Engineer: The target is a transglycosylase SLT domain-containing protein from Pseudomonadota: MTQKPAVGSQSAQLTTTKDTNESARLIEIRALVEANNRSKLGTDLIICQIYMESRFDAHAGAGHDARGLMQMQRQGVQQVFKYRKQKELGHMPSDAQTQAAFAEGAALHDSNAIFDEATNIGLGTEYMQYWLDTSPSIAAAYARYRGVANGIYYKKISECAERLHADPTSMQLLREMVK

The starting nanobody, numbered sequentially along its chain, is: QVQLVESGGALVQPGGSLRLSCAASGFSFSSYAMRWYRQAPGKEREWVAAISRILSYTTYEDSVKGRFTISRDDARNTVYLQMNSLKPEDTAVYYCAAVDRSYIGILLVDDSYTHWGQGTQVTVSS

Analyst: All structures and outcomes here are computed predictions, judged at the binding interface rather than measured.

Engineer: What does R101G do in the binder's CDR3?

Analyst: Computed binding stays about level, so the start remains the working design. R101 only grazes target H165, and glycine makes no lasting contact, which suggests the arginine contributes little.

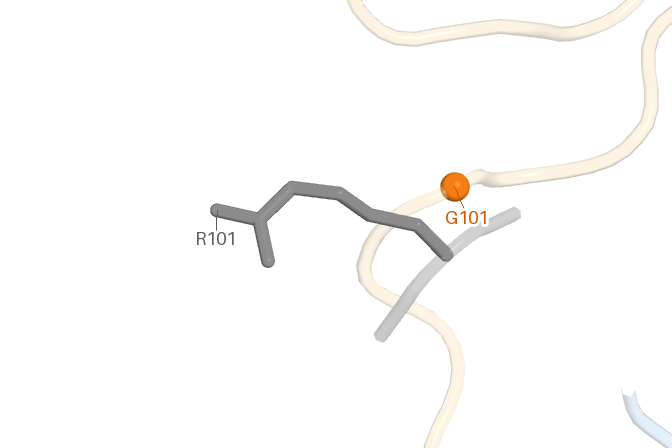
R101G, with no target residue near enough to draw; close-ups show the old side chain in gray, the new in orange and target residues in blue. Each close-up shows one of several predicted models, with close polar atoms joined by dashes; a bond that most other predictions lack is treated as absent in the text.

Engineer: And L108V, in the same loop?

Analyst: Predicted affinity is essentially unchanged, and L108 stays. Leucine rests against target L41 and L132, while the shorter valine lies against target K40, apparently an even trade.

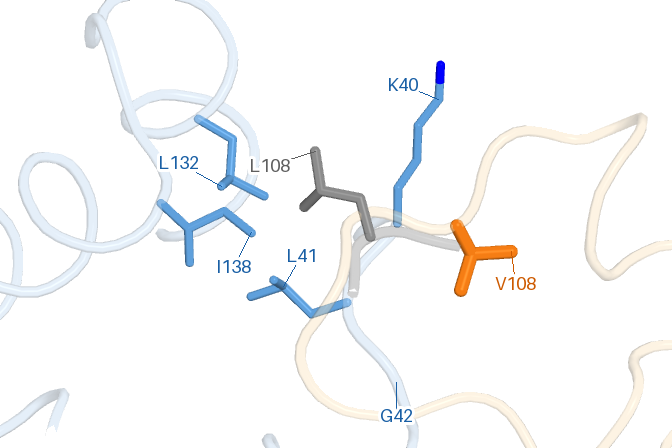
L108V with target K40, L41, G42, L132 and I138.

Engineer: What about A33G in CDR1?

Analyst: Computed binding goes down sharply. A33 sits against target E34, and with glycine the binder cannot be placed reliably. Removing the methyl group may cost both that contact and some backbone rigidity.

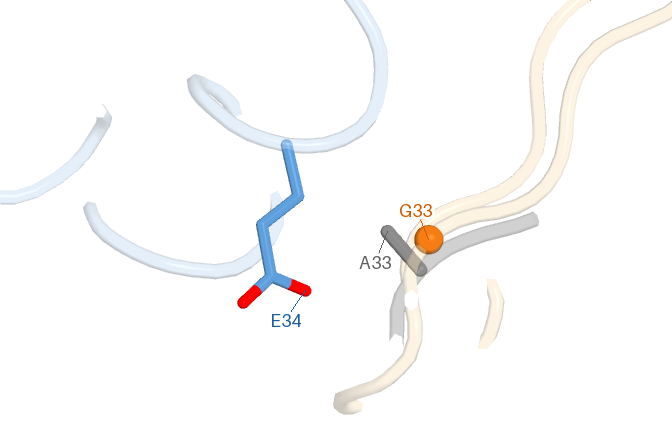
A33G with target E34.

Engineer: How does R35T in CDR1 fare together with I106Y in CDR3?

Analyst: That mutant underperforms badly in silico. Binder R35 hydrogen-bonds to the backbone of target N37, and binder I106 leans on target S158. The mutant has no dependable bound arrangement. Threonine may be too short or tyrosine too bulky, but the pair cannot separate those effects.

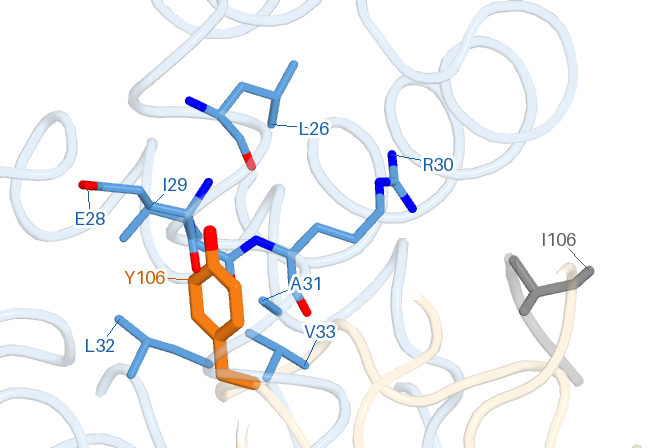
I106Y, overlaid on the earlier design's pose, with target residues including L26, I29, R30 and V33.

Engineer: What happens with L55F in CDR2?

Analyst: Predicted affinity decreases greatly. L55 fits against I27, E28 and A31 on a target helix. The mutant's placement is uncertain, so I can only infer that a rigid aromatic ring fits this surface less well than leucine.

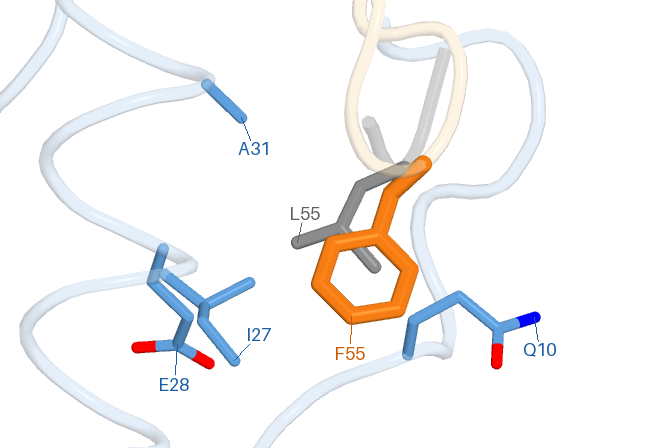
L55F, overlaid on the earlier design's pose, with target Q10, I27, E28 and A31.

Engineer: And T59L, also in CDR2?

Analyst: It is far inferior by the score. T59 touches target A35 and N36 and hydrogen-bonds to the latter. Leucine is larger and has no hydroxyl, which may be why no convincing complex emerges.

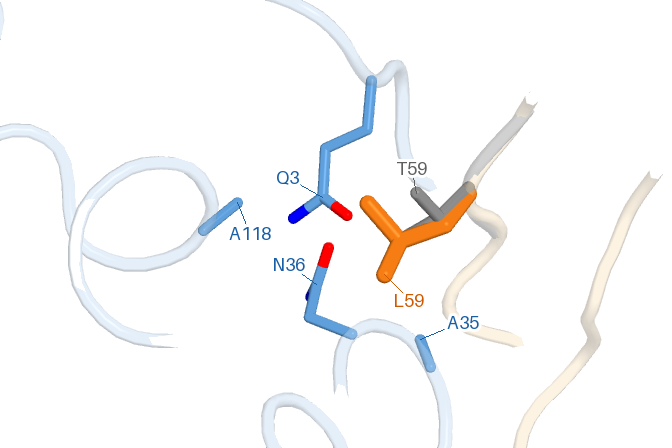
T59L, overlaid on the earlier design's pose, with target Q3, A35, N36 and A118.

Engineer: What does Y57W do in that loop?

Analyst: It is predicted to diminish binding severely, so the working design is still the start. Y57 lies against target A31 and L32. The broader tryptophan ring may not fit there, though the predicted complex is too uncertain to show its contacts.

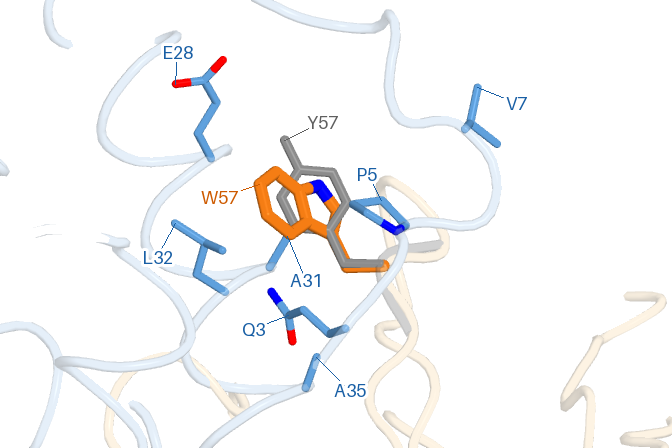
Y57W, overlaid on the earlier design's pose, with target residues including E28, A31, L32 and A35.

Engineer: How about R101V in CDR3?

Analyst: Computed binding goes up, and this becomes the working design. Where arginine brushes target H165, valine settles against target E34, although binder V109 loses its contact with target K40. Since glycine makes no difference here, the gain probably comes from valine's compact, branched side chain rather than from removing the charge.

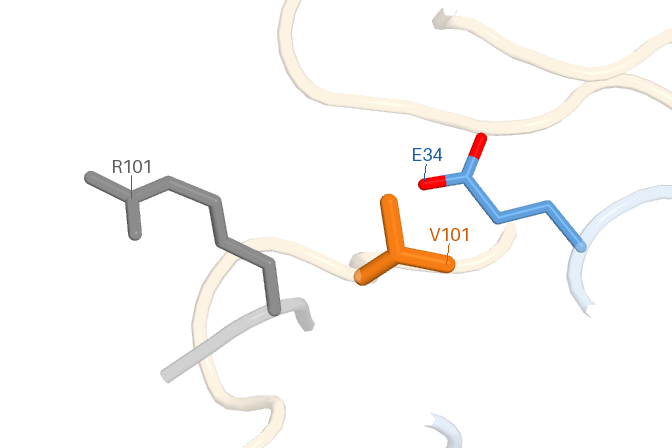
R101V with target E34.

Engineer: On that background, what does Y103R in CDR3 do?

Analyst: Predicted affinity decreases, so the working design keeps Y103. Tyrosine has a glancing contact with target H165, and arginine finds no steady partner, while binder V109 regains target K40. These small shifts do not really explain the drop.

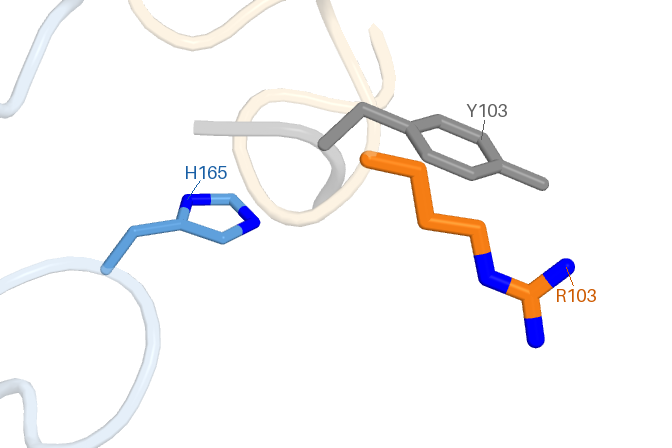
Y103R with target H165.

Engineer: And the neighbouring substitution, I104S?

Analyst: This mutant outperforms the working design in silico and replaces it. Isoleucine lies against target T43 and D44, whereas serine meets target H165, and the backbone of binder S102 gains a hydrogen bond to that histidine. A small polar residue may suit these polar surroundings better than a hydrophobic one.

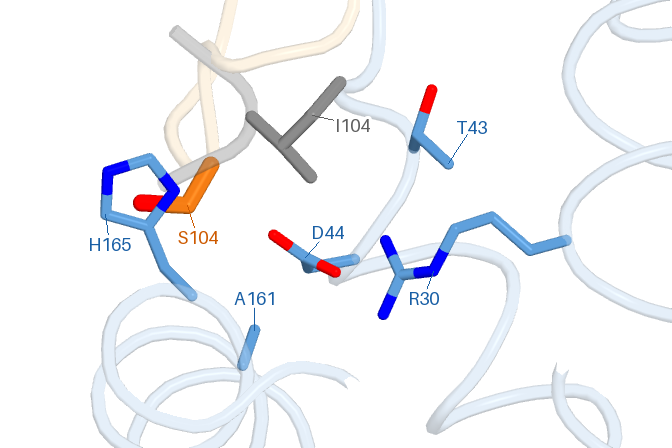
I104S with target R30, T43, D44, A161 and H165.

Engineer: What comes of R35L in CDR1?

Analyst: Computed binding goes down steeply, and R35 stays. Leucine's side chain cannot replace the hydrogen bond to the backbone of target N37, and the mutant has no trustworthy placement. This suggests that losing arginine could also account for the R35T and I106Y result, leaving the tyrosine's own effect unknown.

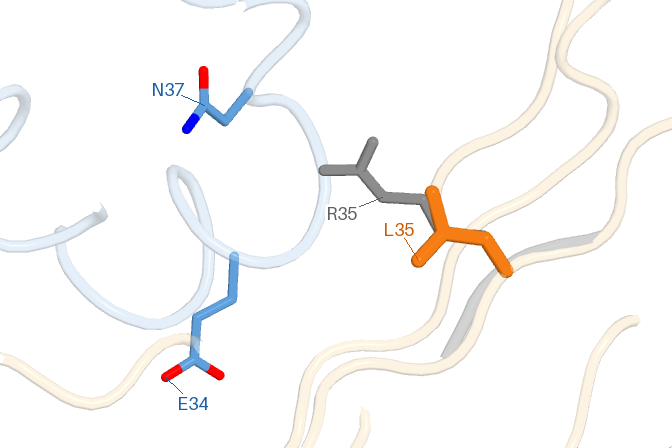
R35L, overlaid on the earlier design's pose, with target E34 and N37.

Engineer: What about Y103R combined with G105P in CDR3?

Analyst: The pair is predicted to boost binding, and both substitutions join the working design. G105 only skims target G42 and L45. Proline nestles against target D44, A161, E162 and H165, and forms a backbone-to-backbone hydrogen bond with target L45. Binder I106 gains a similar bond with target G42, and binder L107 reaches target L41. Position 103 merely swaps a faint contact with target G42 for one with H165.

Proline may stiffen the loop into a shape that matches the target backbone. Y103R alone underperforms on the earlier background, which fits that reading, but no mutant isolates G105P, so the credit belongs to the pair.

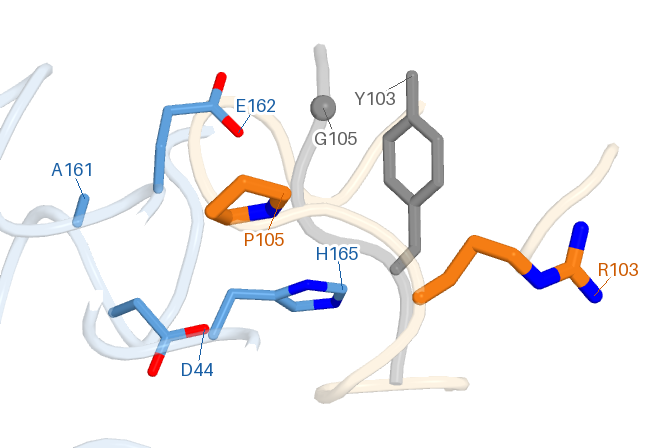
G105P and Y103R, with the old binder overlaid on the new pose, beside target D44, A161, E162 and H165.

Engineer: How does Y57F in CDR2 compare?

Analyst: By the score it is far inferior, and it is not kept. Phenylalanine touches target A31 and L32 just as tyrosine does, so local contacts do not explain why the hydroxyl matters. The differences appear in CDR3. Binder V101 loses a backbone hydrogen bond to target T43, and binder P105 loses its contact with target D44 and its backbone bond with L45. Binder I106 gains target A161 and H165, and binder L107 gains a backbone bond with target G42, apparently without compensating.

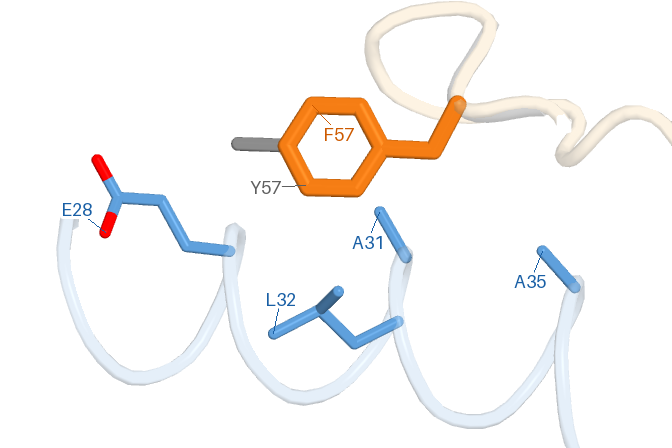
Y57F with target E28, A31, L32 and A35.

Engineer: And S52N in CDR2 with P105W in CDR3?

Analyst: Predicted affinity decreases sharply, so neither carries forward. S52 sits against target A31 and E34, while P105 lies by target D44, L45 and the helix bearing H165. The mutant cannot be positioned with confidence. Both replacements are larger, so crowding is plausible, but either could be responsible.

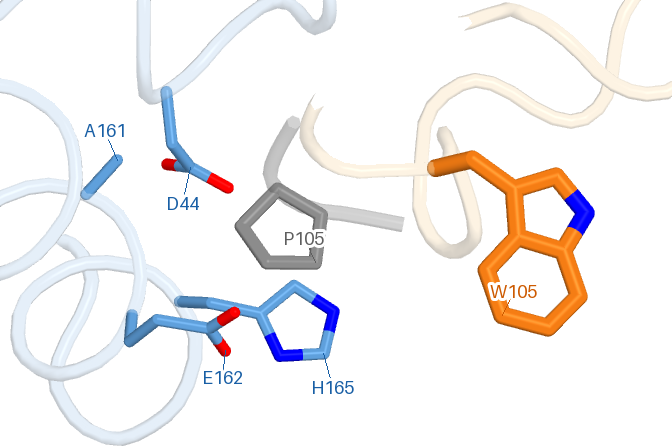
P105W, overlaid on the earlier design's pose, with target D44, A161, E162 and H165.

Engineer: What does R53T do in CDR2?

Analyst: It is predicted to diminish binding greatly, and R53 stays. Arginine forms a salt bridge with target E34, despite lying near the like charge of target R30. Threonine still touches E34 and hydrogen-bonds to it through backbone and side chain, but the salt bridge is gone. So are the backbone hydrogen bonds from binder I54 to target E34 and from binder V101 to target T43. The charge pairing seems to outweigh the nearby repulsion.

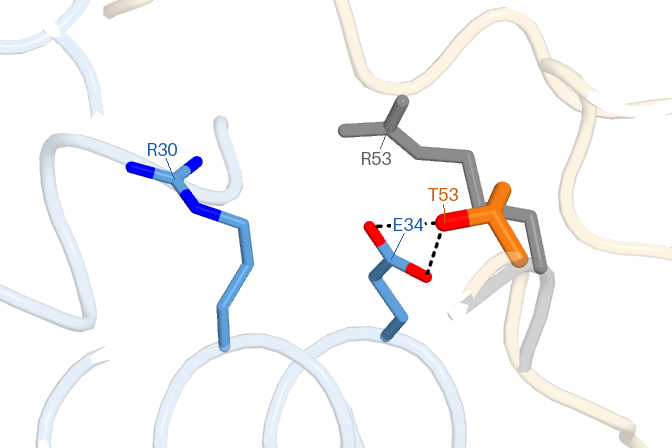
R53T with target R30 and E34.

Engineer: Which design ranks highest overall?

Analyst: The one carrying R101V, Y103R, I104S and G105P. Its computed binding is far above the start's, and its interface is predicted with confidence: QVQLVESGGALVQPGGSLRLSCAASGFSFSSYAMRWYRQAPGKEREWVAAISRILSYTTYEDSVKGRFTISRDDARNTVYLQMNSLKPEDTAVYYCAAVDVSRSPILLVDDSYTHWGQGTQVTVSS

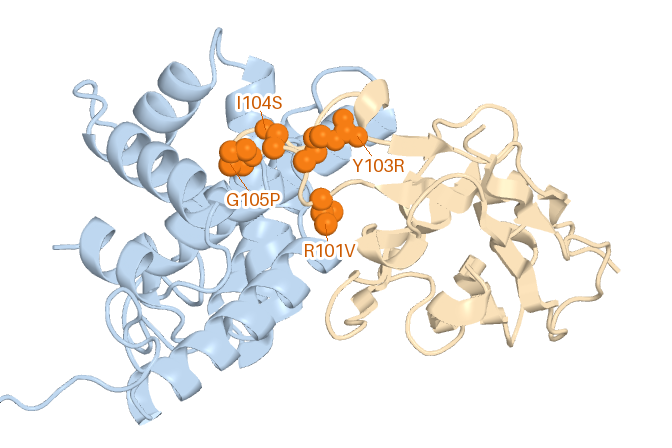
The final complex, with the target in pale blue, the binder in pale orange and the side chains of R101V, Y103R, I104S and G105P as orange spheres.

Engineer: What does this target want from a binder?

Analyst: The predictions favor a closely fitted CDR2 along the target helix from I27 to N36. That means a positive R53 against target E34, an aliphatic L55, tyrosine with its hydroxyl at 57, and a small hydrogen-bonding T59 by target N36. In CDR1 they favor keeping A33 and R35, although neither shows a steady contact in the final complex.

In CDR3 they favor a compact valine at 101, a small polar serine at 104, and proline at 105 accompanied by R103. This loop bonds through its backbone to target K40, G42, T43 and L45, while binder I106, L107 and L108 supply hydrophobic contact. The predictions argue against extra bulk at binder positions 55, 57 and 59, phenylalanine at 57, glycine at 33, and giving up arginine at 35 or 53.